An exposed phenylalanine, flanked by a tyrosine and a glutamate, marked the site where a nanobody was modelled against its target, a coat protein from Riboviria. All structures and effects described here were predicted, and none rests on a binding measurement.

Target sequence: MNTGGARRKGRNGKRTRTGRARRNPVRPIVMVAPTRPTWRNRRRPTRSNRGRGQLRNAGGTSNSETFVFNKDSLKGNSKGTITFGPSLSESVALSGGVLKAYHEYKITKVNVRFFSESASTAEGSIAYEVDPHCKLTELGSTLRKFTITKAGQATFGASKINGLEWHDSSEDQFKIHYKGNGSTTTAGYFQIRYWVSLHNPK

Starting nanobody: QLQLVESGGGLVQAGGSMRLSCAASGFTDFHRIGWHRQAPGKQRELVAKILGGKIQYDDSVKGRFTISRDNTKNTVYLQMNSLKVEDTAVYYCAARPASSYSGDLYWGQGTQVTVSS

Structure prediction before any mutation:
Amino acid sequence: MNTGGARRKGRNGKRTRTGRARRNPVRPIVMVAPTRPTWRNRRRPTRSNRGRGQLRNAGGTSNSETFVFNKDSLKGNSKGTITFGPSLSESVALSGGVLKAYHEYKITKVNVRFFSESASTAEGSIAYEVDPHCKLTELGSTLRKFTITKAGQATFGASKINGLEWHDSSEDQFKIHYKGNGSTTTAGYFQIRYWVSLHNPK
Amino acid sequence: QLQLVESGGGLVQAGGSMRLSCAASGFTDFHRIGWHRQAPGKQRELVAKILGGKIQYDDSVKGRFTISRDNTKNTVYLQMNSLKVEDTAVYYCAARPASSYSGDLYWGQGTQVTVSS
């Protein structure tokens, strides 16, 4: 059975080295990402330590969180904007939660997943674009798109989403604009996962 | 293994009501569960769903259809009122288990609903 785990040698912060060590890989290289795909398990209390203003690492001035939300009811011709920051109404864990507890934040990664609910013969695609400085009101020029009949995903790292710098918790960080060119029939939904660093508790 | 079994379809006169059931086995929770339909000669379309605890209806059935879930029986219902001839279709239950992160939708085999004038 080859769920033989990762070579997890040290969990000691800076000393984790080097060495994921000498595990011989009968396939044993960990299929285990440090975080399991199940959302609840990744957010165990000891990790997130959400005692308002307390961080897992004692006296901490920062914290890291992962959140997920859905953008539902997409039709083939849907058009819209998702604004990440205090204006993110789709994810109150960010806008009404952690951004109330910290002065500064940065979203360092976002994964957008499209799940199709269309007929296999539906036509069209949903174009999308990251607006890293919140300068656009709608989709600009882009070649990125999801075909309406197929699931798809895209991941944007910190350099693409204005996520290398700390932001005041009162300011939005970036936007994702989208626009479909299909019909008024159902296309599907986005499931969006994002990773947040939090800094300077209030 | 996940199985979805639809029931409750049949013949009904326009203006009438009908309730479909979808019994799920093999899972105890769903990220997404709902109903689709396919009319003769048409593409399969979403009718109603529960996703992340929120309900969505297709515009053509809003106000007439109600989706609900009984967690104690692991069953999802579609109450269809004020039925029209245009509602004639095979109705499919479709679900994504809460434990799945692959995006797979699991489908039932369907139940026929026929609305006569």
């Amino acid at each position: 059975m080859n769920t033989g785990g990762a070579r997890r040698k040290g969990r000691n912060g800076k000393r984790t080295r080097t060495g994921r060590a000498r595990r011989n890989p009968v396939r044993p290289i960990v299929m285990v990402a440090p975080t399991r795909p199940t959302w609840r398990n990744r957010r165990r209390p000891t990790r997130s330590n959400r005692g308002r203003g307390q961080l897992r690492n004692a006296g901490g001035t920062s914290n890291s969180e992962t959140f997920v939300f859905n953008k539902d009811s997409l039709k083939g011709n849907s058009k819209g904007t998702i604004t990440f920051g205090p204006s993110l109404s789709e994810s109150v864990a960010l806008s009404g939660g952690v951004l109330k507890a910290y002065h500064e934040y940065k979203i360092t990664k976002v994964n957008v997943r499209f799940f199709s609910e269309s007929a296999s013969t539906a036509e069209g695609s949903i174009a999308y674009e990251v607006d890293p400085h919140c300068k656009l009101t709608e989709l600009g020029s882009t070649l990125r798109k999801f075909t309406i009949t197929k699931a798809g995903q895209a991941t944007f790292g910190a350099s693409k989403i204005n996520g290398l710098e700390w932001h005041d918790s009162s300011e939005d960080q970036f936007k994702i604009h989208y626009k479909g060119n299909g019909s008024t029939t159902t296309a599907g939904y986005f499931q969006i996962r994002y990773w947040v660093s939090l800094h300077n508790p209030k | 293994q996940l199985q979805l079994v639809e029931s409750g379809g049949g013949l009904v006169q326009a203006g009438g009501s009908m309730r479909l059931s979808c019994a799920a086995s093999g899972f105890t929770d769903f990220h997404r569960i709902g109903w689709h339909r396919q009319a003769p000669g048409k593409q399969r379309e979403l009718v109603a769903k529960i996703l992340g605890g929120k309900i969505q209806y297709d515009d053509s059935v809003k106000g007439r259809f109600t989706i609900s879930r009984d967690n104690t029986k692991n069953t999802v219902y579609l109450q269809m009122n004020s039925l029209k001839v245009e509602d004639t279709a095979v109705y499919y239950c479709a679900a994504r288990p809460a434990s799945s992160y692959s995006g797979d939708l699991y489908w039932g085999q369907g139940t026929q609903v026929t609305v006569s004038s």

Residues are numbered sequentially along each chain, not by an antibody scheme. Each mutant was compared with its parent, the best design up to that point, and its changes were carried forward only where stated.

The change L51T replaced a CDR2 leucine that rested against target N70 and Y189. With it, the binder was expected to bind less tightly. The mutant could not be placed reliably on the target; threonine, being shorter and more polar, probably covered the tyrosine ring less well.

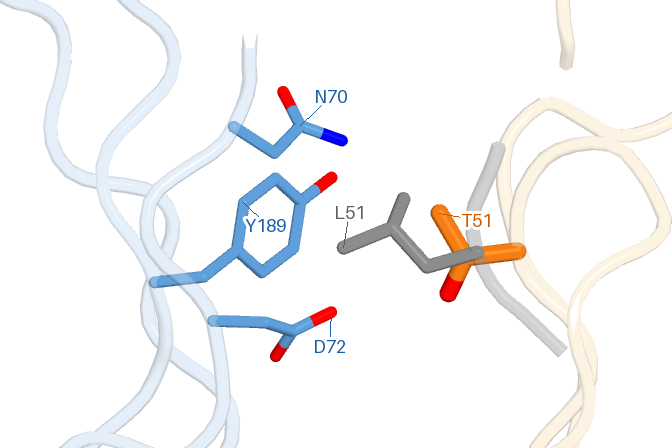
L51T is shown near target N70, D72 and Y189, with the old side chain gray, the new one orange and the target's residues blue. Throughout, dashed lines are the polar contacts of just the one model drawn; the text follows the consensus of the predictions, so the two can differ.

In CDR3, S102D altered a serine that only grazed target R113. In the model, it appeared to leave the binder worse at binding. No dependable pose emerged, so the contacts did not explain why an acid near an arginine failed to help.

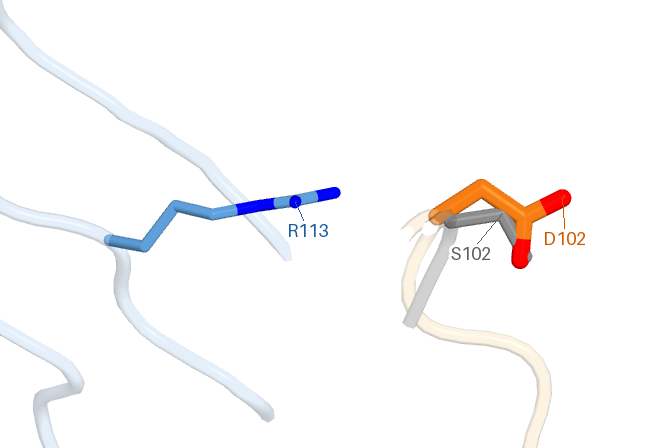
S102D, laid onto the parent's pose, is shown beside target R113.

L51Y+Y101A enlarged the leucine lying on target N70 and Y189 and trimmed a CDR3 tyrosine that brushed target R113. With both applied, predicted binding was reduced, and the binder's position became uncertain. Crowding at 51 or loss of the ring at 101 could each have been responsible.

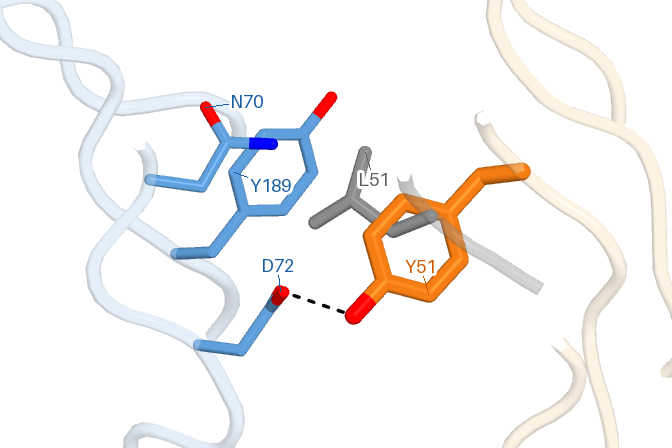
L51Y is shown with target N70, D72 and Y189.

R96Y exchanged the CDR3 arginine that lay against target F115. The computed result pointed to a loss in affinity. No clear binding mode remained, suggesting that a rigid ring could not replace a long, flexible, cationic side chain on this phenylalanine.

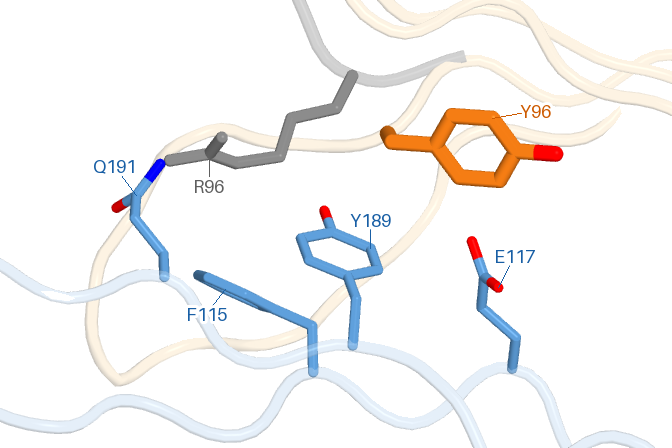
R96Y, laid onto the parent's pose, is shown among target F115, E117, Y189 and Q191.

D58N neutralized a CDR2 aspartate that had no lasting contact with the target. It left the predicted hold about as it was. The mutant's placement was uncertain, but the result suited a charge that had no steady partner in this parent.

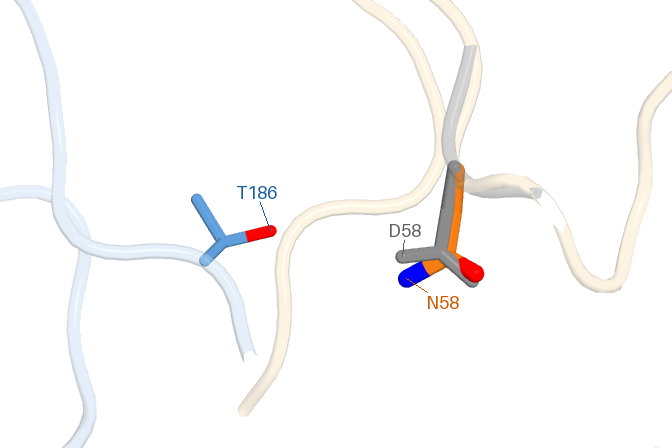
D58N, laid onto the parent's pose, is shown near target T186.

G103S added a side chain to a CDR3 glycine at the fringe of target R113 and F115. Modelled binding resembled that of the parent. The binder shifted and the serine settled against target F115 and A151, so added contact alone brought no evident benefit.

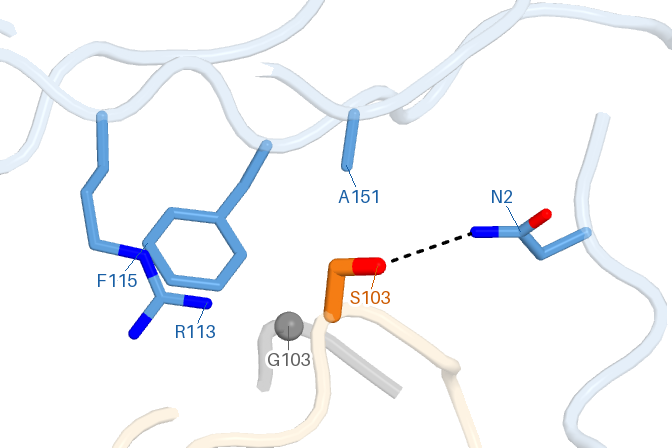
G103S is shown with target R113, F115 and A151, the parent laid onto the new pose.

Q56Y replaced a CDR2 glutamine that touched target S73 and hydrogen-bonded to it. With this change the binder was expected to bind more tightly, and the mutant became the parent. In an adjusted pose, the tyrosine lay against target S73 and hydrogen-bonded to target K75. Its ring plausibly offered this polar loop a broader surface while retaining a hydrogen-bonding tip.

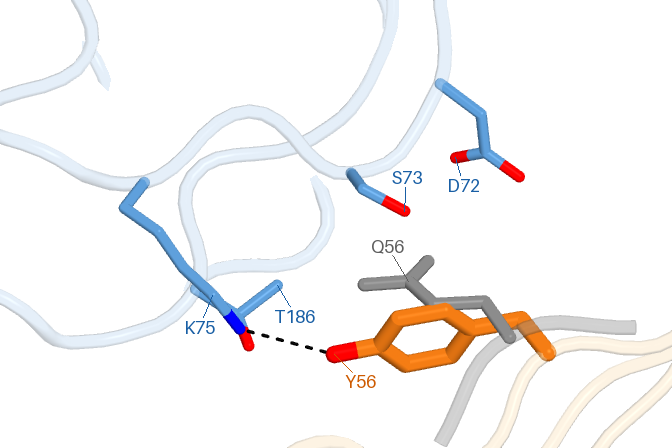
Q56Y is shown with target D72, S73, K75 and T186.

D58N was then made in the new parent, where the aspartate lightly touched target K75. Here it appeared to leave the modelled binder far worse at binding, with no trustworthy pose. The negative charge may have come to matter once the shifted binder brought it near the lysine.

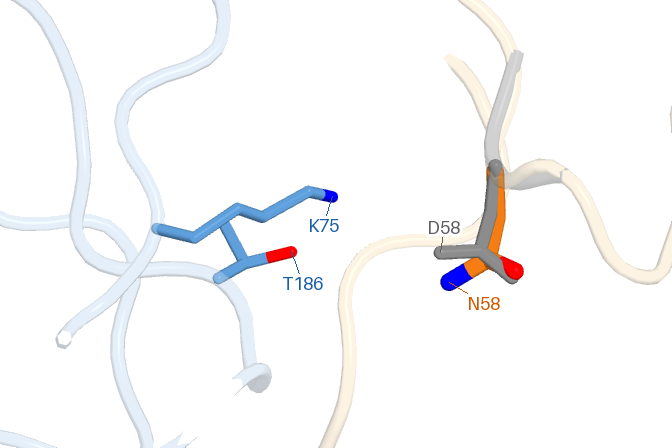
D58N, laid onto the parent's pose, is shown near target K75 and T186.

R32Q removed a CDR1 arginine that lay against target E117 and formed a salt bridge with it. Predicted binding was enhanced, and the change was carried forward. The glutamine hydrogen-bonded to target E117 and Y189; since binder K49 had paired with that glutamate from the start, a compact amide may have fitted better than another cation. As the pose moved, framework Q43 left target A119 and T121 to join binder E45 on target T185, binder R44 reached target A119, and binder L51 lost target N70.

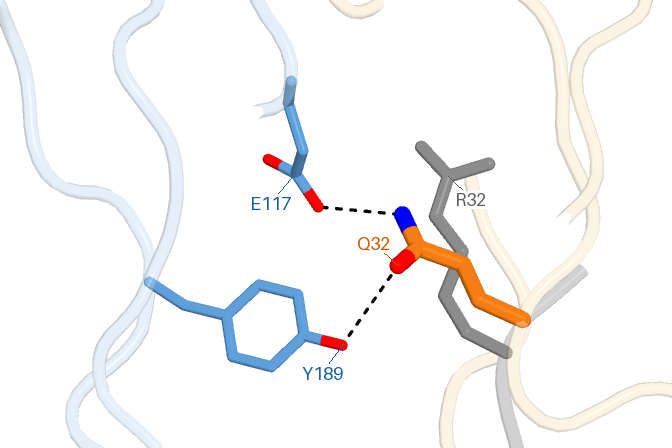
R32Q is shown with target E117 and Y189.

Y56L+S102G changed the tyrosine, by now resting on target D72, and a serine that skimmed target A151. The prediction read as a loss in affinity. The leucine still met target D72, while the glycine grazed target R113 and F115. In the altered pose, binder K54 replaced binder K49 in the salt bridge to target D72, and binder R44 left target A119. Either change could have driven this rearrangement.

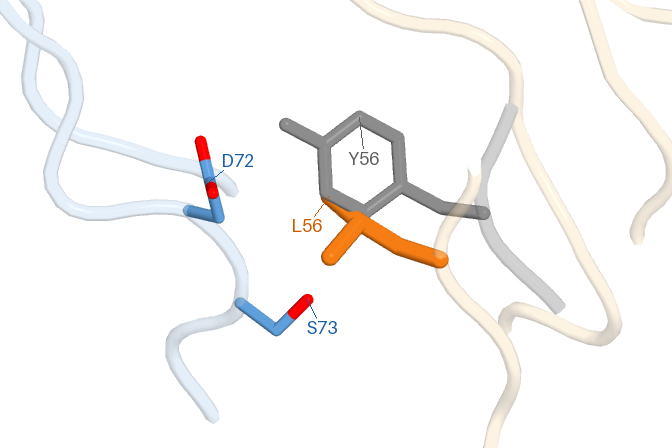
Y56L is shown with target D72 and S73.

G103S was repeated with the glycine now in faint contact with target F115, S116 and A151. It left the computed hold looser than the parent's. The serine only brushed target S116 and A151, and the binder moved, taking its R44 off target A119. Serine had helped in neither background, perhaps because glycine let the loop settle more freely.

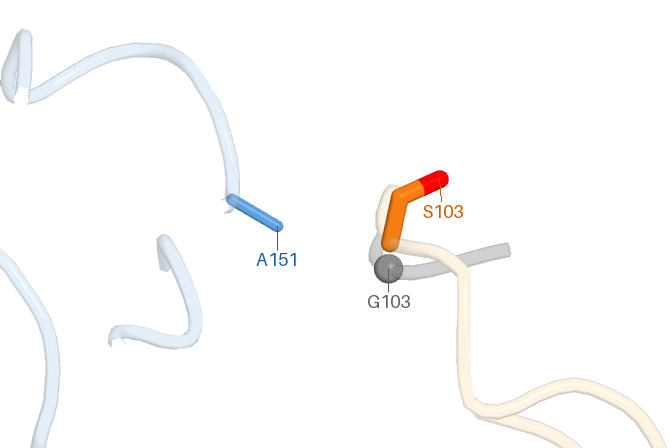
G103S is shown beside target A151, the parent laid onto the new pose.

D58W replaced the aspartate, which in this parent formed a salt bridge with target K75. Predicted binding trailed far behind the parent's. The tryptophan lay against target K75, T185 and T186, but the pose shifted, and framework H36, R44 and E45 lost their packing on target E117, A119 and T185, respectively. The added bulk apparently could not repay the loss of the charge pair and these contacts.

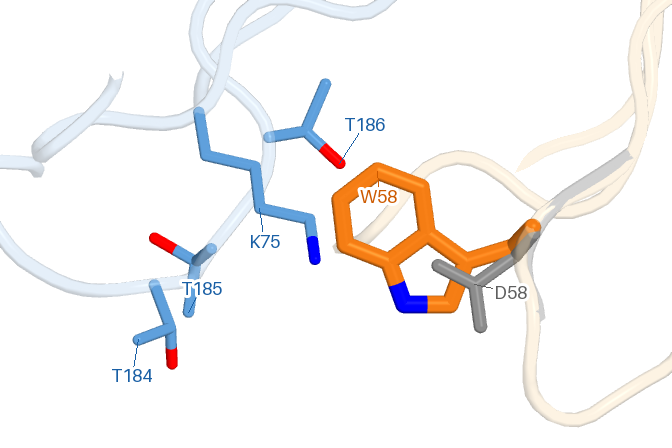
D58W is shown with target K75, T185 and T186, the parent laid onto the new pose.

Y56D+D58A removed both the ring on target D72 and the acid paired with target K75. The binder was expected to bind less tightly. The new aspartate hydrogen-bonded to target S73 but sat close to the like charge of target D72, and the alanine found no steady partner. The displaced framework also lost contacts with target T185 and T186. Repulsion and the missing salt bridge were both plausible causes.

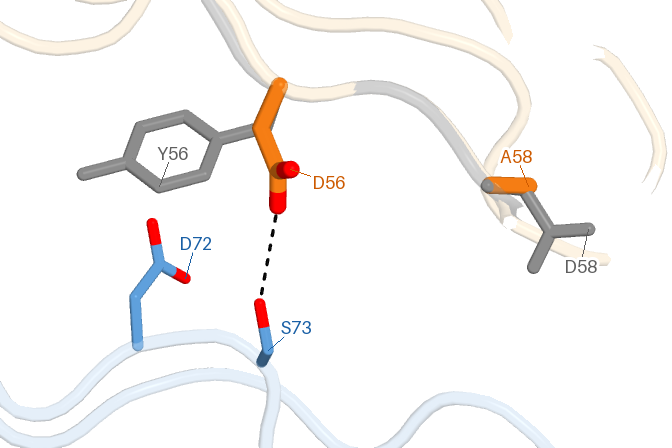
Y56D+D58A is shown with target D72 and S73, the parent laid onto the new pose.

R96P+Y101L altered two CDR3 residues. The arginine lay on target F115 and hydrogen-bonded to target Y189 and the backbone of target S116; the tyrosine touched target R113 and hydrogen-bonded to it through its own backbone. In the model, the pair left the binder far worse at binding, without a settled pose. Proline could supply none of the arginine's hydrogen bonds and may have distorted the loop, although the leucine's share was unknown.

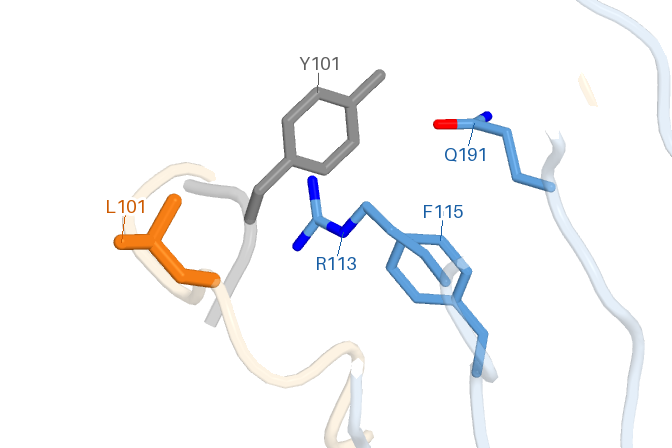
Y101L, laid onto the parent's pose, is shown with target R113, F115 and Q191.

K54I+R96E replaced a CDR2 lysine lacking any stable contact and reversed the charge of the arginine on target F115, S116 and Y189. With both applied, computed binding was greatly reduced, and no reliable complex was obtained. A carboxylate is ill suited to an aromatic face or a backbone carbonyl, which made R96E the likelier cause, though it was not isolated.

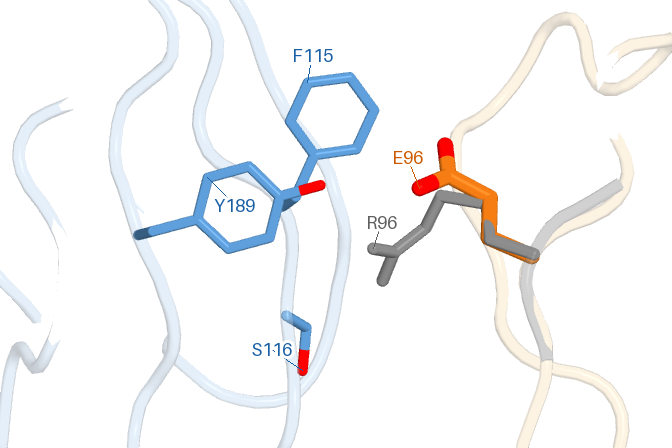
R96E, laid onto the parent's pose, is shown with target F115, S116 and Y189.

R96K changed only that arginine, keeping a positive charge beside target F115, S116 and Y189. The prediction indicated a large loss in affinity, and the binder again lacked a convincing placement. Charge alone therefore seemed insufficient. Arginine's flat guanidinium can lie on a ring while donating hydrogen bonds in several directions, a geometry that lysine cannot reproduce.

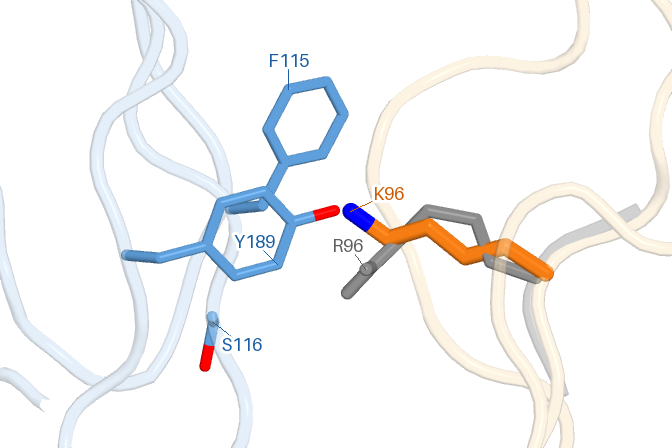
R96K, laid onto the parent's pose, is shown with target F115, S116 and Y189.

H31M+G52Q changed a CDR1 histidine that scarcely reached target Y189 and Q191 and a CDR2 glycine with no regular partner. The pair left the predicted hold tighter, and both changes were kept. The methionine lay against target F115, and the glutamine hydrogen-bonded to target N70 and Q191. The accompanying shift brought binder Q32 against target Y189, while the framework gave up some contacts with target A119, T185 and T186. Fuller coverage of the strands probably outweighed those losses, although neither change could be credited alone.

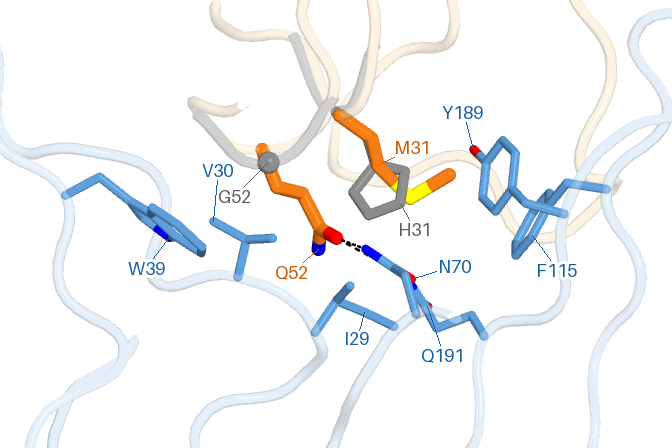
H31M+G52Q is shown with target N70, F115, Y189 and Q191, the parent laid onto the new pose.

The best design overall was thus H31M+Q32, Q52 and Y56 on the starting scaffold, that is, H31M+R32Q+G52Q+Q56Y. It was predicted to bind far better than the starting nanobody, and its interface was modelled with confidence.

Final nanobody: QLQLVESGGGLVQAGGSMRLSCAASGFTDFMQIGWHRQAPGKQRELVAKILQGKIYYDDSVKGRFTISRDNTKNTVYLQMNSLKVEDTAVYYCAARPASSYSGDLYWGQGTQVTVSS

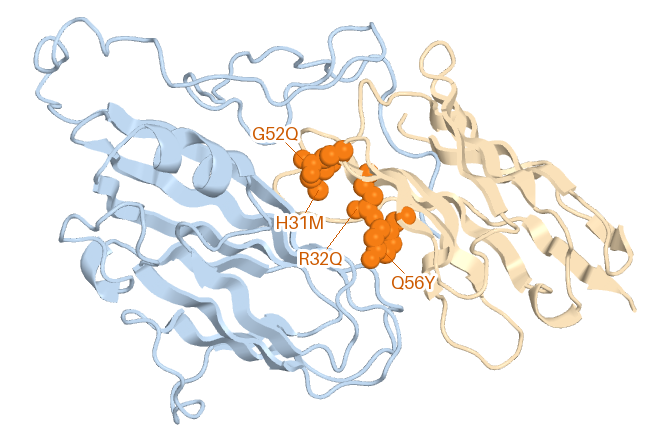
The whole final complex is shown with the target pale blue, the binder pale orange and the side chains that differ from the start as orange spheres.

Taken together, the predictions favored a binder centered on target F115 and Y189. Binder position 96 called for arginine, which combined ring contact with hydrogen bonds, and position 51 for leucine against the tyrosine. Glutamine was preferred to arginine at 32, where it linked target E117 and Y189. A flexible, nonpolar methionine at 31 and a hydrogen-bonding glutamine at 52 were favored as a pair.

Around this center, the favored binder had a tyrosine at 56 against the loop carrying target D72, and a lysine at 49 bridging target D72 and E117. It also kept aspartate at 58, although the pairing with target K75 was not among the final contacts. The backbone of binder Y101 held target R113, and framework H36, Q43 and L46, which were never varied, rested on target E117, A119 and T186. The predictions argued against replacing binder R96, even with lysine, against removing the acid at 58 once Y56 was present, and against threonine at 51, aspartate at 102 or serine at 103. Less certainly, they also disfavored an acid at 56, next to target D72.